# Nanobody design against an archaeal PqqD family protein

Target sequence: MGVPMKFKTPVSKKLEMLIPKRLDVKWEKENGVVVVTFKKNFNRFEKFLHKILKGPENIRLRMDKQGTDIWELCDGKHSVKDICEAMNAKYREEMEPVPEKVSGFLQILLQRQLIRLERKNEKEN

Starting nanobody, numbered sequentially along the chain: EVQLVESGGGLVQAGGSLRLSCVASGITSDMLAPAWYRQPPGNERDWVATILDDLPNYADSVKGRFTVSRDNAKNTLYLQMNSLEPEDTATYYCWDFENVIWGQGTLVTVSS

Modelled complex:
Amino acid sequence: MGVPMKFKTPVSKKLEMLIPKRLDVKWEKENGVVVVTFKKNFNRFEKFLHKILKGPENIRLRMDKQGTDIWELCDGKHSVKDICEAMNAKYREEMEPVPEKVSGFLQILLQRQLIRLERKNEKEN
Amino acid sequence: EVQLVESGGGLVQAGGSLRLSCVASGITSDMLAPAWYRQPPGNERDWVATILDDLPNYADSVKGRFTVSRDNAKNTLYLQMNSLEPEDTATYYCWDFENVIWGQGTLVTVSS
């Protein structure tokens, strides 16, 4: 392989078929990092406590520099493989093992329902 | 329609093992990023493990003890749970991020 950037952990070809895309959530950059703001999902008991205790309605999720870069690439135009390549290029050894760290961060975003995954070039049905 | 059905839960003593299964039906392609979550009694659902493509990832509390895997031919997601602790007591749910759907859950109780 004549690839100028080498992954120690192989990146699966299937990762080029997975396209993360940010859902419609409010976010902005503050001092170079992404902050996502979304409403806390309250059950009926939590809504009762929130009304009484006057807690905040919104949760602010602040990312670090690496997370910010991944988040910005979750634009529906870059595959997971593309994101891995970009992160490897920018961070080198600091990001090893690249596919596990990118995948892990994307899984956090998925579990918080901040992104969805789309398939690249899906068949017509 | 898409359905996820978990099975394999039960009562087990601390230190024991269980293997959970989640069978997907009504899907037109492999589950994209299936995951296991759990809901301990009286608490919110917590993420346990996800497999993105063939790359597993785990919550810190289960690393080294749990193994997520899948069999695409059977549209089945597995969770092998070893060295179980009472804190692992929860209803375990299967989740598919592409279809945004949960299973009905399977109860795991770990006794001292």
């Amino acid at each position: 392989m004549g690839v100028p950037m080498k992954f120690k952990t192989p990146v699966s070809k299937k990762l080029e078929m997975l396209i993360p895309k940010r859902l419609d959530v409010k976010w902005e950059k503050e001092n170079g990092v992404v902050v996502v703001t979304f409403k806390k999902n309250f059950n009926r008991f939590e809504k009762f406590l929130h009304k009484i205790l006057k807690g905040p309605e919104n949760i602010r999720l602040r990312m670090d520099k690496q997370g910010t870069d991944i988040w910005e690439l979750c634009d529906g135009k870059h595959s997971v493989k593309d994101i891995c390549e970009a992160m490897n290029a920018k961070y080198r050894e600091e990001m090893e093992p690249v596919p596990e760290k990118v995948s892990g961060f994307l899984q956090i975003l998925l579990q918080r329902q901040l992104i969805r995954l789309e398939r690249k070039n899906e068949k017509e049905n | 329609e898409v359905q996820l059905v978990e099975s394999g839960g039960g009562l087990v003593q601390a230190g024991g093992s269980l293997r959970l299964s989640c069978v997907a039906s009504g899907i037109t392609s492999d589950m994209l990023a299936p995951a296991w979550y759990r809901q301990p009694p009286g608490n919110e659902r917590d993420w346990v493990a996800t497999i993105l493509d063939d790359l597993p990832n785990y919550a810190d509390s289960v690393k080294g003890r749990f193994t997520v895997s899948r069999d695409n031919a059977k549209n089945t997601l597995y969770l092998q749970m070893n060295s179980l602790e009472p804190e692992d007591t929860a209803t375990y749910y299967c989740w598919d991020f592409e279809n945004v759907i949960w299973g009905q859950g399977t109860l795991v109780t770990v006794s001292s």

All structures and binding effects described here are computed, and none is measured.

## Step 1

Q: The starting nanobody has no reliable pose, so its CDR2 residue Asp53 has no clear partner. Does Asp53→Glu disrupt association with the target?

A: No, predicted association improves greatly, and this becomes the working design. Glu53 hydrogen-bonds to target Ser12 and packs against Ser12 and Lys14. Its extra reach may help in this sequence, though the reason is uncertain without a starting pose to compare.

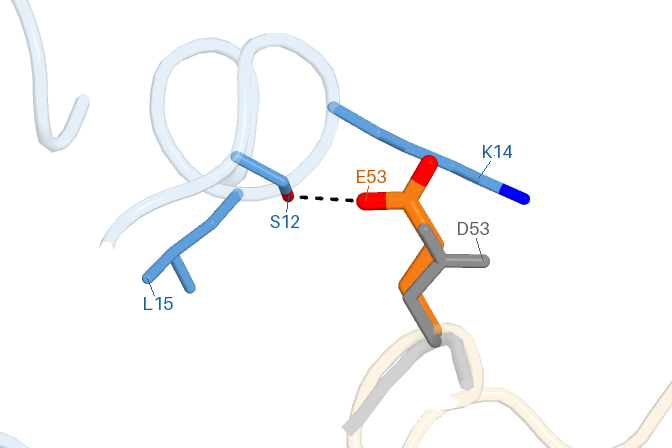
Asp53→Glu near target Ser12, Lys14 and Leu15, with the old side chain gray, the new one orange and target residues blue. Throughout, dashed lines are the polar contacts of just the one model drawn; only those that persist from model to model count as bonds in the text.

## Step 2

Q: CDR1's Leu32 packs against target Leu18, Leu117 and Arg119, while Glu53 bonds to target Ser12. Is the Leu32→Trp/Glu53→Asn variant predicted to bind more strongly?

A: No, it appears to bind far more weakly, with no credible pose. Tryptophan may be too bulky, or the lost charge may matter.

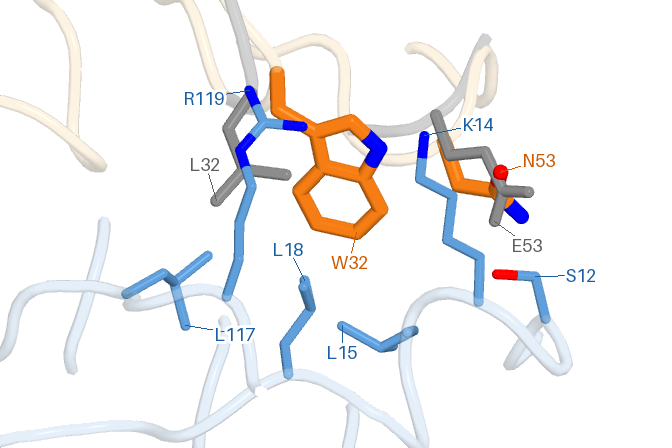
Leu32→Trp/Glu53→Asn near target Ser12, Lys14, Leu18 and Leu117.

## Step 3

Q: CDR2's Leu55 grazes target Thr9. CDR3's Phe97 packs against target Leu110 and pairs backbones with Leu117. Could Leu55→Val/Phe97→Leu boost binding?

A: No, predicted binding falls sharply, and no dependable pose remains. Phe97 has more contacts to lose, but the mutations are not separated.

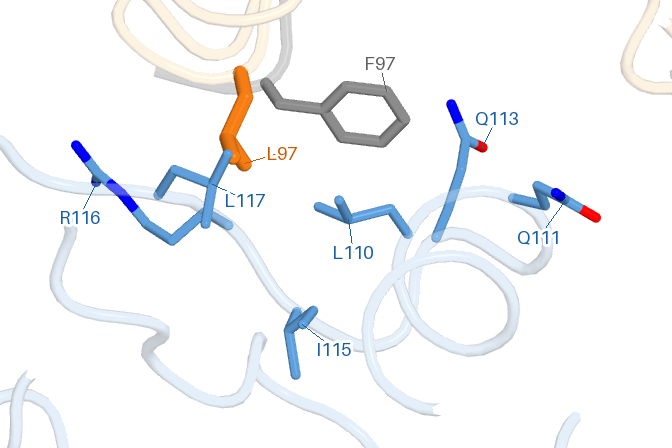
Phe97→Leu near target Leu110, Ile115 and Leu117.

## Step 4

Q: CDR2's Leu52 lightly touches target Leu15, Leu18, Gln107 and Leu117. Suppose Leu52→Arg were present. Would the nanobody become a poorer binder?

A: Yes, a much poorer one in the prediction, without a settled pose. This leucine-rich patch probably accommodates a charge badly.

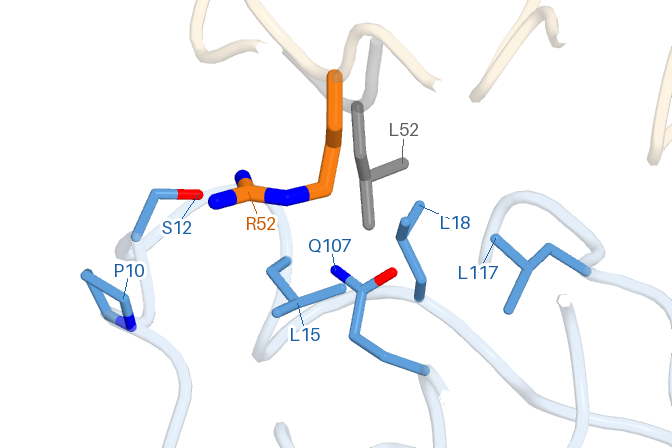
Leu52→Arg near target Leu15, Leu18, Gln107 and Leu117.

## Step 5

Q: CDR1's Ser29 hydrogen-bonds to target Arg119. CDR3's Glu98 forms a salt bridge with that arginine and a backbone hydrogen bond with target Arg116. Does Ser29→Val/Glu98→Ile disrupt association?

A: Yes, modelled association is severely disrupted, leaving no trustworthy pose. Two polar partners of Arg119 become hydrophobic, and either change could be responsible.

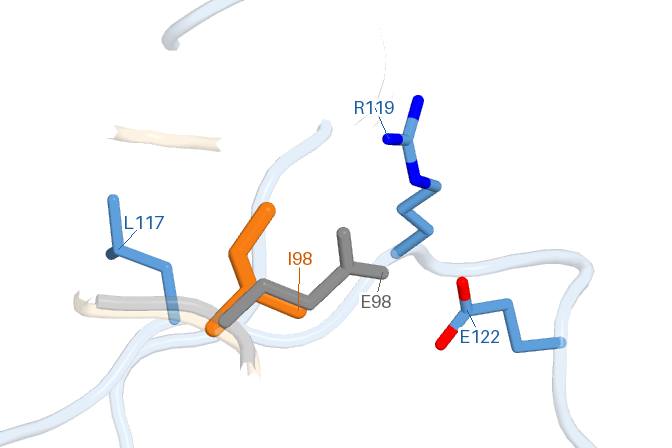
Glu98→Ile near target Leu117, Arg119 and Glu122.

## Step 6

Q: Is the variant with only Glu98→Ala, trimming the side chain that pairs with target Arg119, predicted to bind more strongly?

A: No, it appears to bind more weakly. Ala98 makes no lasting contact and the pose shifts, with binder Glu53 leaving target Ser12 for Arg119. A long, charged side chain at 98 probably helps hold the nanobody in place.

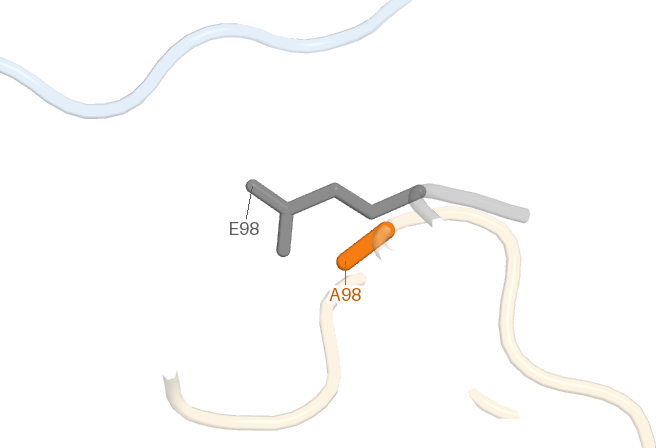
Close-up of Glu98→Ala.

## Step 7

Q: In CDR1, Ser29 bonds to target Arg119 and Ala33 brushes target Leu117. Could Ser29→Gly/Ala33→Val boost binding?

A: No, it is expected to reduce binding. Val33 packs against Leu117, but Gly29 has no stable contact and the pose moves. The missing hydroxyl or the added bulk could explain this.

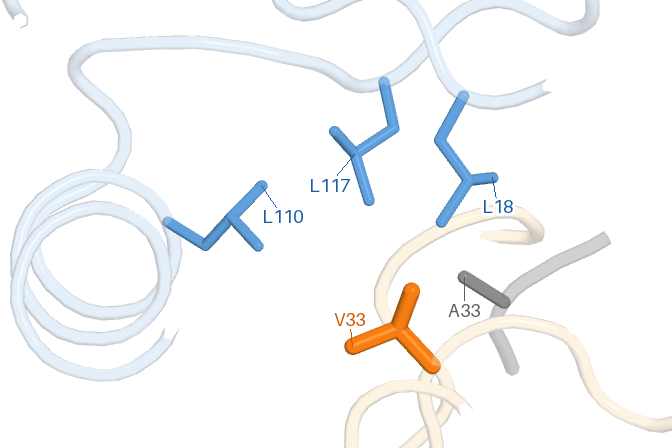
Ala33→Val near target Leu18, Leu110 and Leu117.

## Step 8

Q: Suppose Phe97→Arg replaced the ring resting on target Leu110. Would the nanobody become a poorer binder?

A: Yes, predicted binding is far poorer, and the pose becomes unreliable. A long, charged side chain probably fits badly against this leucine.

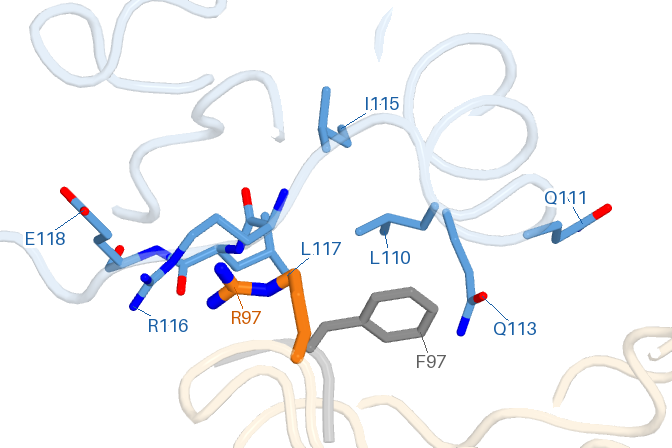
Phe97→Arg near target Leu110, Ile115 and Leu117.

## Step 9

Q: CDR3's Val100 packs against target Arg116. Does Val100→Arg disrupt association?

A: Yes, computed association suffers badly, and no convincing pose emerges. Crowding and repulsion between the two arginines are plausible causes.

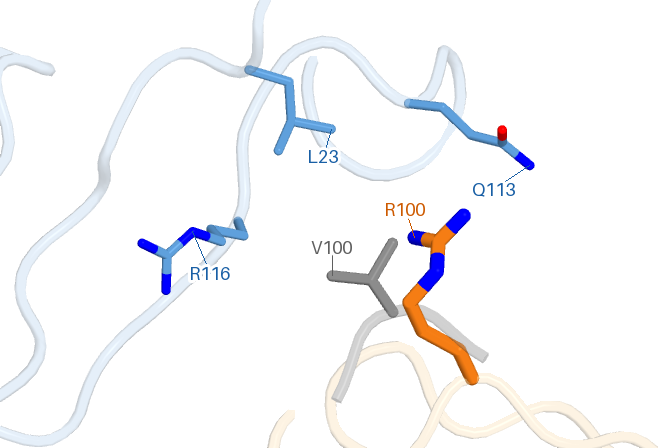
Val100→Arg near target Leu23, Gln113 and Arg116.

## Step 10

Q: Is the Phe97→Val variant, with a smaller hydrophobic group facing target Leu110, predicted to bind more strongly?

A: No, it appears to bind more weakly. Val97 still touches Leu110, but the pose shifts, losing the backbone bond to target Leu117 and the hydrogen bonds to Ser12 and Arg119. A flat ring may seat CDR3 better.

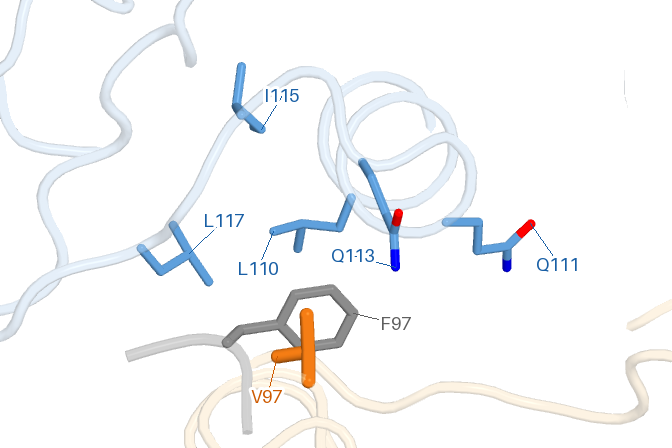
Phe97→Val near target Leu110, Ile115 and Leu117.

## Step 11

Q: CDR3's Trp95 just reaches target Gln113. Could Trp95→Pro boost binding?

A: No, modelled binding drops steeply, with no clear pose. So light a contact hardly explains this, but proline may distort the strand leading into CDR3.

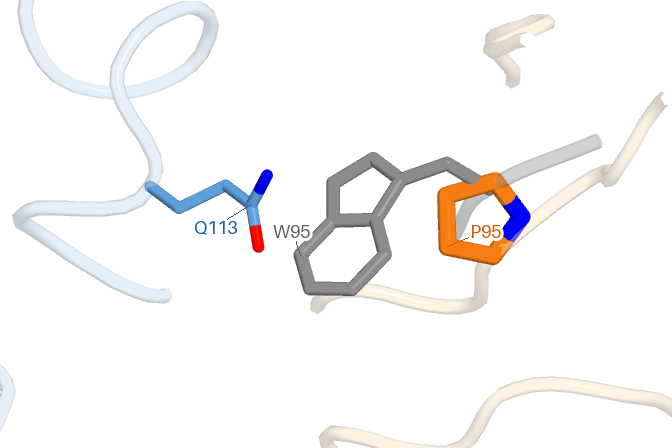
Trp95→Pro near target Gln113.

## Step 12

Q: Suppose Leu52→Phe enlarged the residue skimming target Leu15, Leu18, Gln107 and Leu117. Would the nanobody become a poorer binder?

A: No, it is predicted to be about as good, and the working design keeps Leu52. Phe52 packs against target Gln107 and Leu110, suggesting that the patch accepts a larger hydrophobic group without rewarding it.

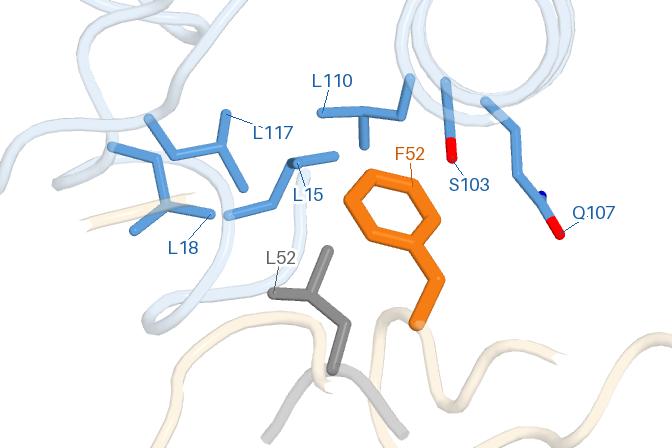
Leu52→Phe near target Leu15, Gln107 and Leu110.

## Step 13

Q: CDR2's Asn57 lightly contacts target Gln107 and Gln111, and Phe97 rests on target Leu110. Does Asn57→Pro/Phe97→Leu disrupt association?

A: Yes, predicted association is much weaker and lacks a reliable pose. Leu97, shared with step 3, is suspect, but proline could also distort CDR2.

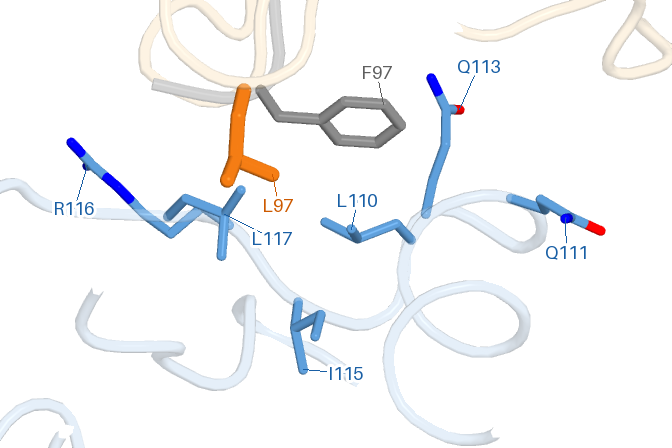
Phe97→Leu near target Leu110, Gln111 and Leu117.

## Step 14

Q: Is the Glu98→Asp variant, which shortens the acid paired with target Arg119, predicted to bind more strongly?

A: No, it appears to bind more weakly. Asp98 keeps the salt bridge and the backbone bond to target Arg116 but no longer packs against Arg119. Length seems to matter here, beyond charge alone.

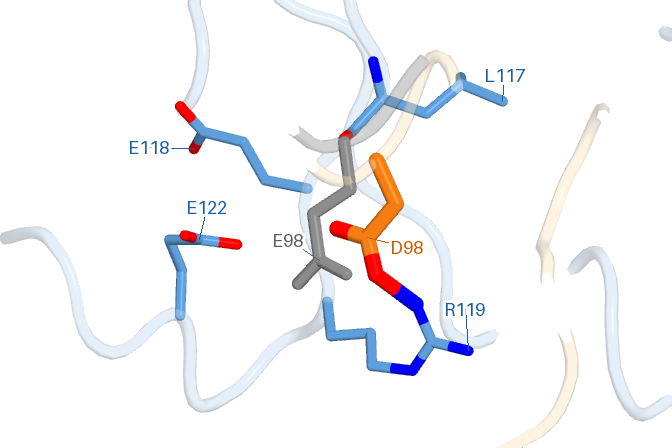
Glu98→Asp near target Arg119 and Glu122.

## Step 15

Q: Phe97 lies against target Leu110 and pairs backbones with Leu117. Could Phe97→His boost binding?

A: Yes, it is expected to boost binding, and this becomes the working design. His97 preserves both contacts, so they do not explain the gain. Its flat but polar ring may better suit the nearby target backbone.

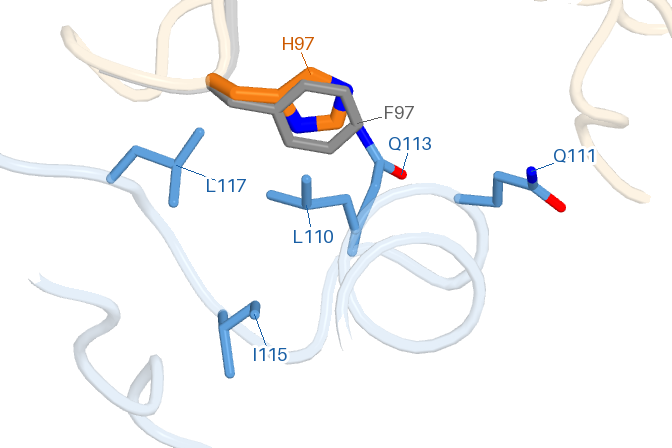
Phe97→His near target Leu110, Gln113 and Leu117.

## Step 16

Q: Glu53 contacts target Ser12, Lys14 and Leu15, and Glu98 pairs with target Arg119. Suppose Glu53→Asp/Glu98→Lys were present. Would the nanobody become a poorer binder?

A: No, a better one by prediction, and both mutations enter the working design. Asp53, the starting residue, retains the Ser12 bond and packs against Leu15. Lys98 keeps the backbone bond to target Arg116 and forms a salt bridge with target Glu122, while binder Asp30 now pairs with Arg119. This rearrangement of charges may explain the gain, though neither mutation is tested alone.

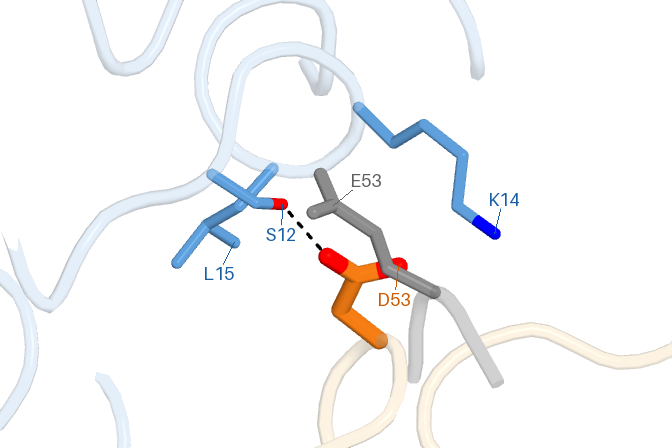
Glu53→Asp near target Ser12, Lys14 and Leu15.

## Step 17

Q: Leu52 now packs against target Leu15, Gln107 and Leu110, and His97 also hydrogen-bonds to Leu110's backbone. Does Leu52→Asn/His97→Phe disrupt association?

A: Yes, computed association is greatly weakened, with no dependable pose. Phe97 supported a pose earlier, so placing polar Asn52 among leucines is the likelier cause, although losing histidine may contribute.

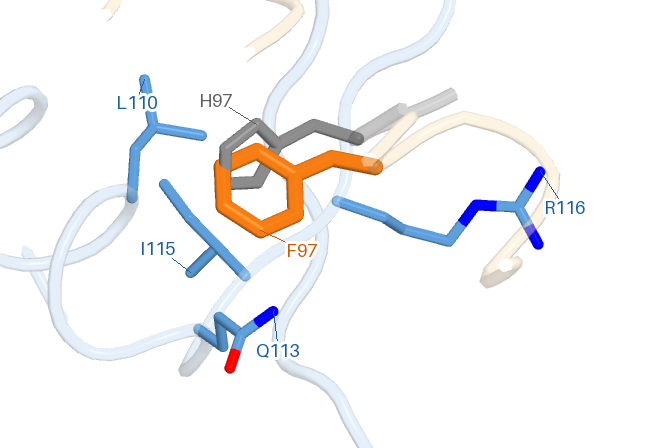
His97→Phe near target Leu110, Gln113 and Ile115.

## Step 18

Q: Trp95 packs against target Gln113, and His97 holds target Leu110 and Leu117. Is the Trp95→Leu/His97→Asp variant predicted to bind more strongly?

A: No, it appears to bind far more weakly. Leu95 still touches Gln113, but Asp97 leaves Leu110 to pack against target Arg116 and bond to Leu117's backbone. The pose shifts, breaking Lys98's salt bridge. Losing either ring could unseat CDR3.

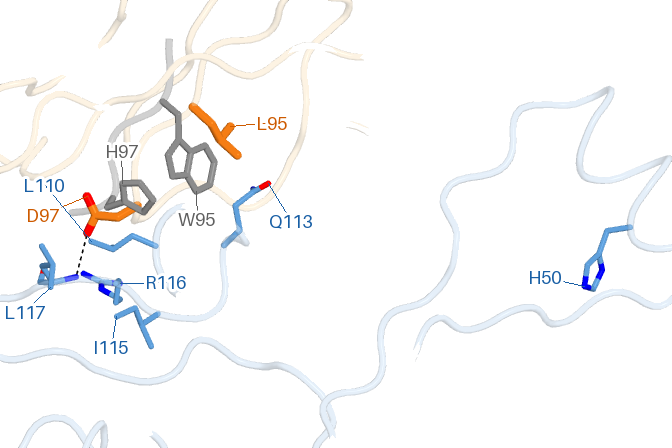
Trp95→Leu/His97→Asp near target Leu110, Gln113, Arg116 and Leu117.

## What this target wants from a binder

The best design comes from step 16. It differs from the start only by Phe97→His/Glu98→Lys, yet has far better predicted binding and a confidently modelled interface.

Final sequence: EVQLVESGGGLVQAGGSLRLSCVASGITSDMLAPAWYRQPPGNERDWVATILDDLPNYADSVKGRFTVSRDNAKNTLYLQMNSLEPEDTATYYCWDHKNVIWGQGTLVTVSS

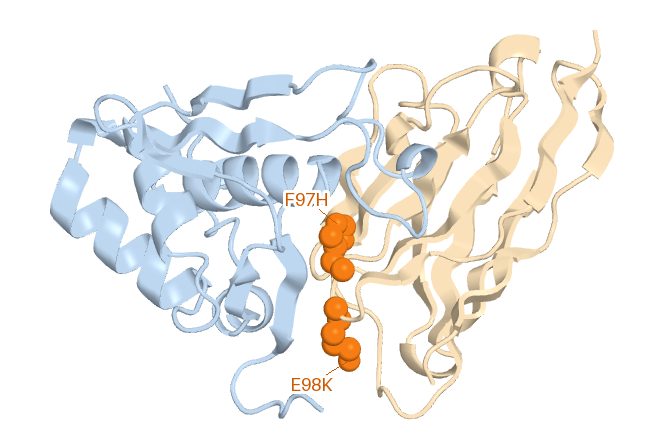
The final complex, with the target pale blue, the binder pale orange and side chains that differ from the start as orange spheres.

The predictions favor a flat ring at binder position 97, preferably histidine, resting on target Leu110 while its backbone pairs with Leu117. Position 98 does best with a long side chain that reaches an opposite charge, as lysine does with target Glu122. Position 52 suits leucine or phenylalanine against the target's leucine patch. Position 53 suits an acid bonded to target Ser12, with aspartate sufficient once His97 and Lys98 are present.

Around these, binder Leu32 covers target Leu18 and Leu117, and Val100 packs against target Leu23 and Arg116. Binder Asp30 and Asp54 pair with target Arg119 and Lys14, respectively. Binder Trp95 and framework residues Tyr37, Trp47 and Trp102 enclose target Gln111 and Gln113, though the framework contacts are never tested by mutation.

The predictions disfavor arginine at 52, 97 or 100, valine at 97, short side chains at 98, and proline at 95.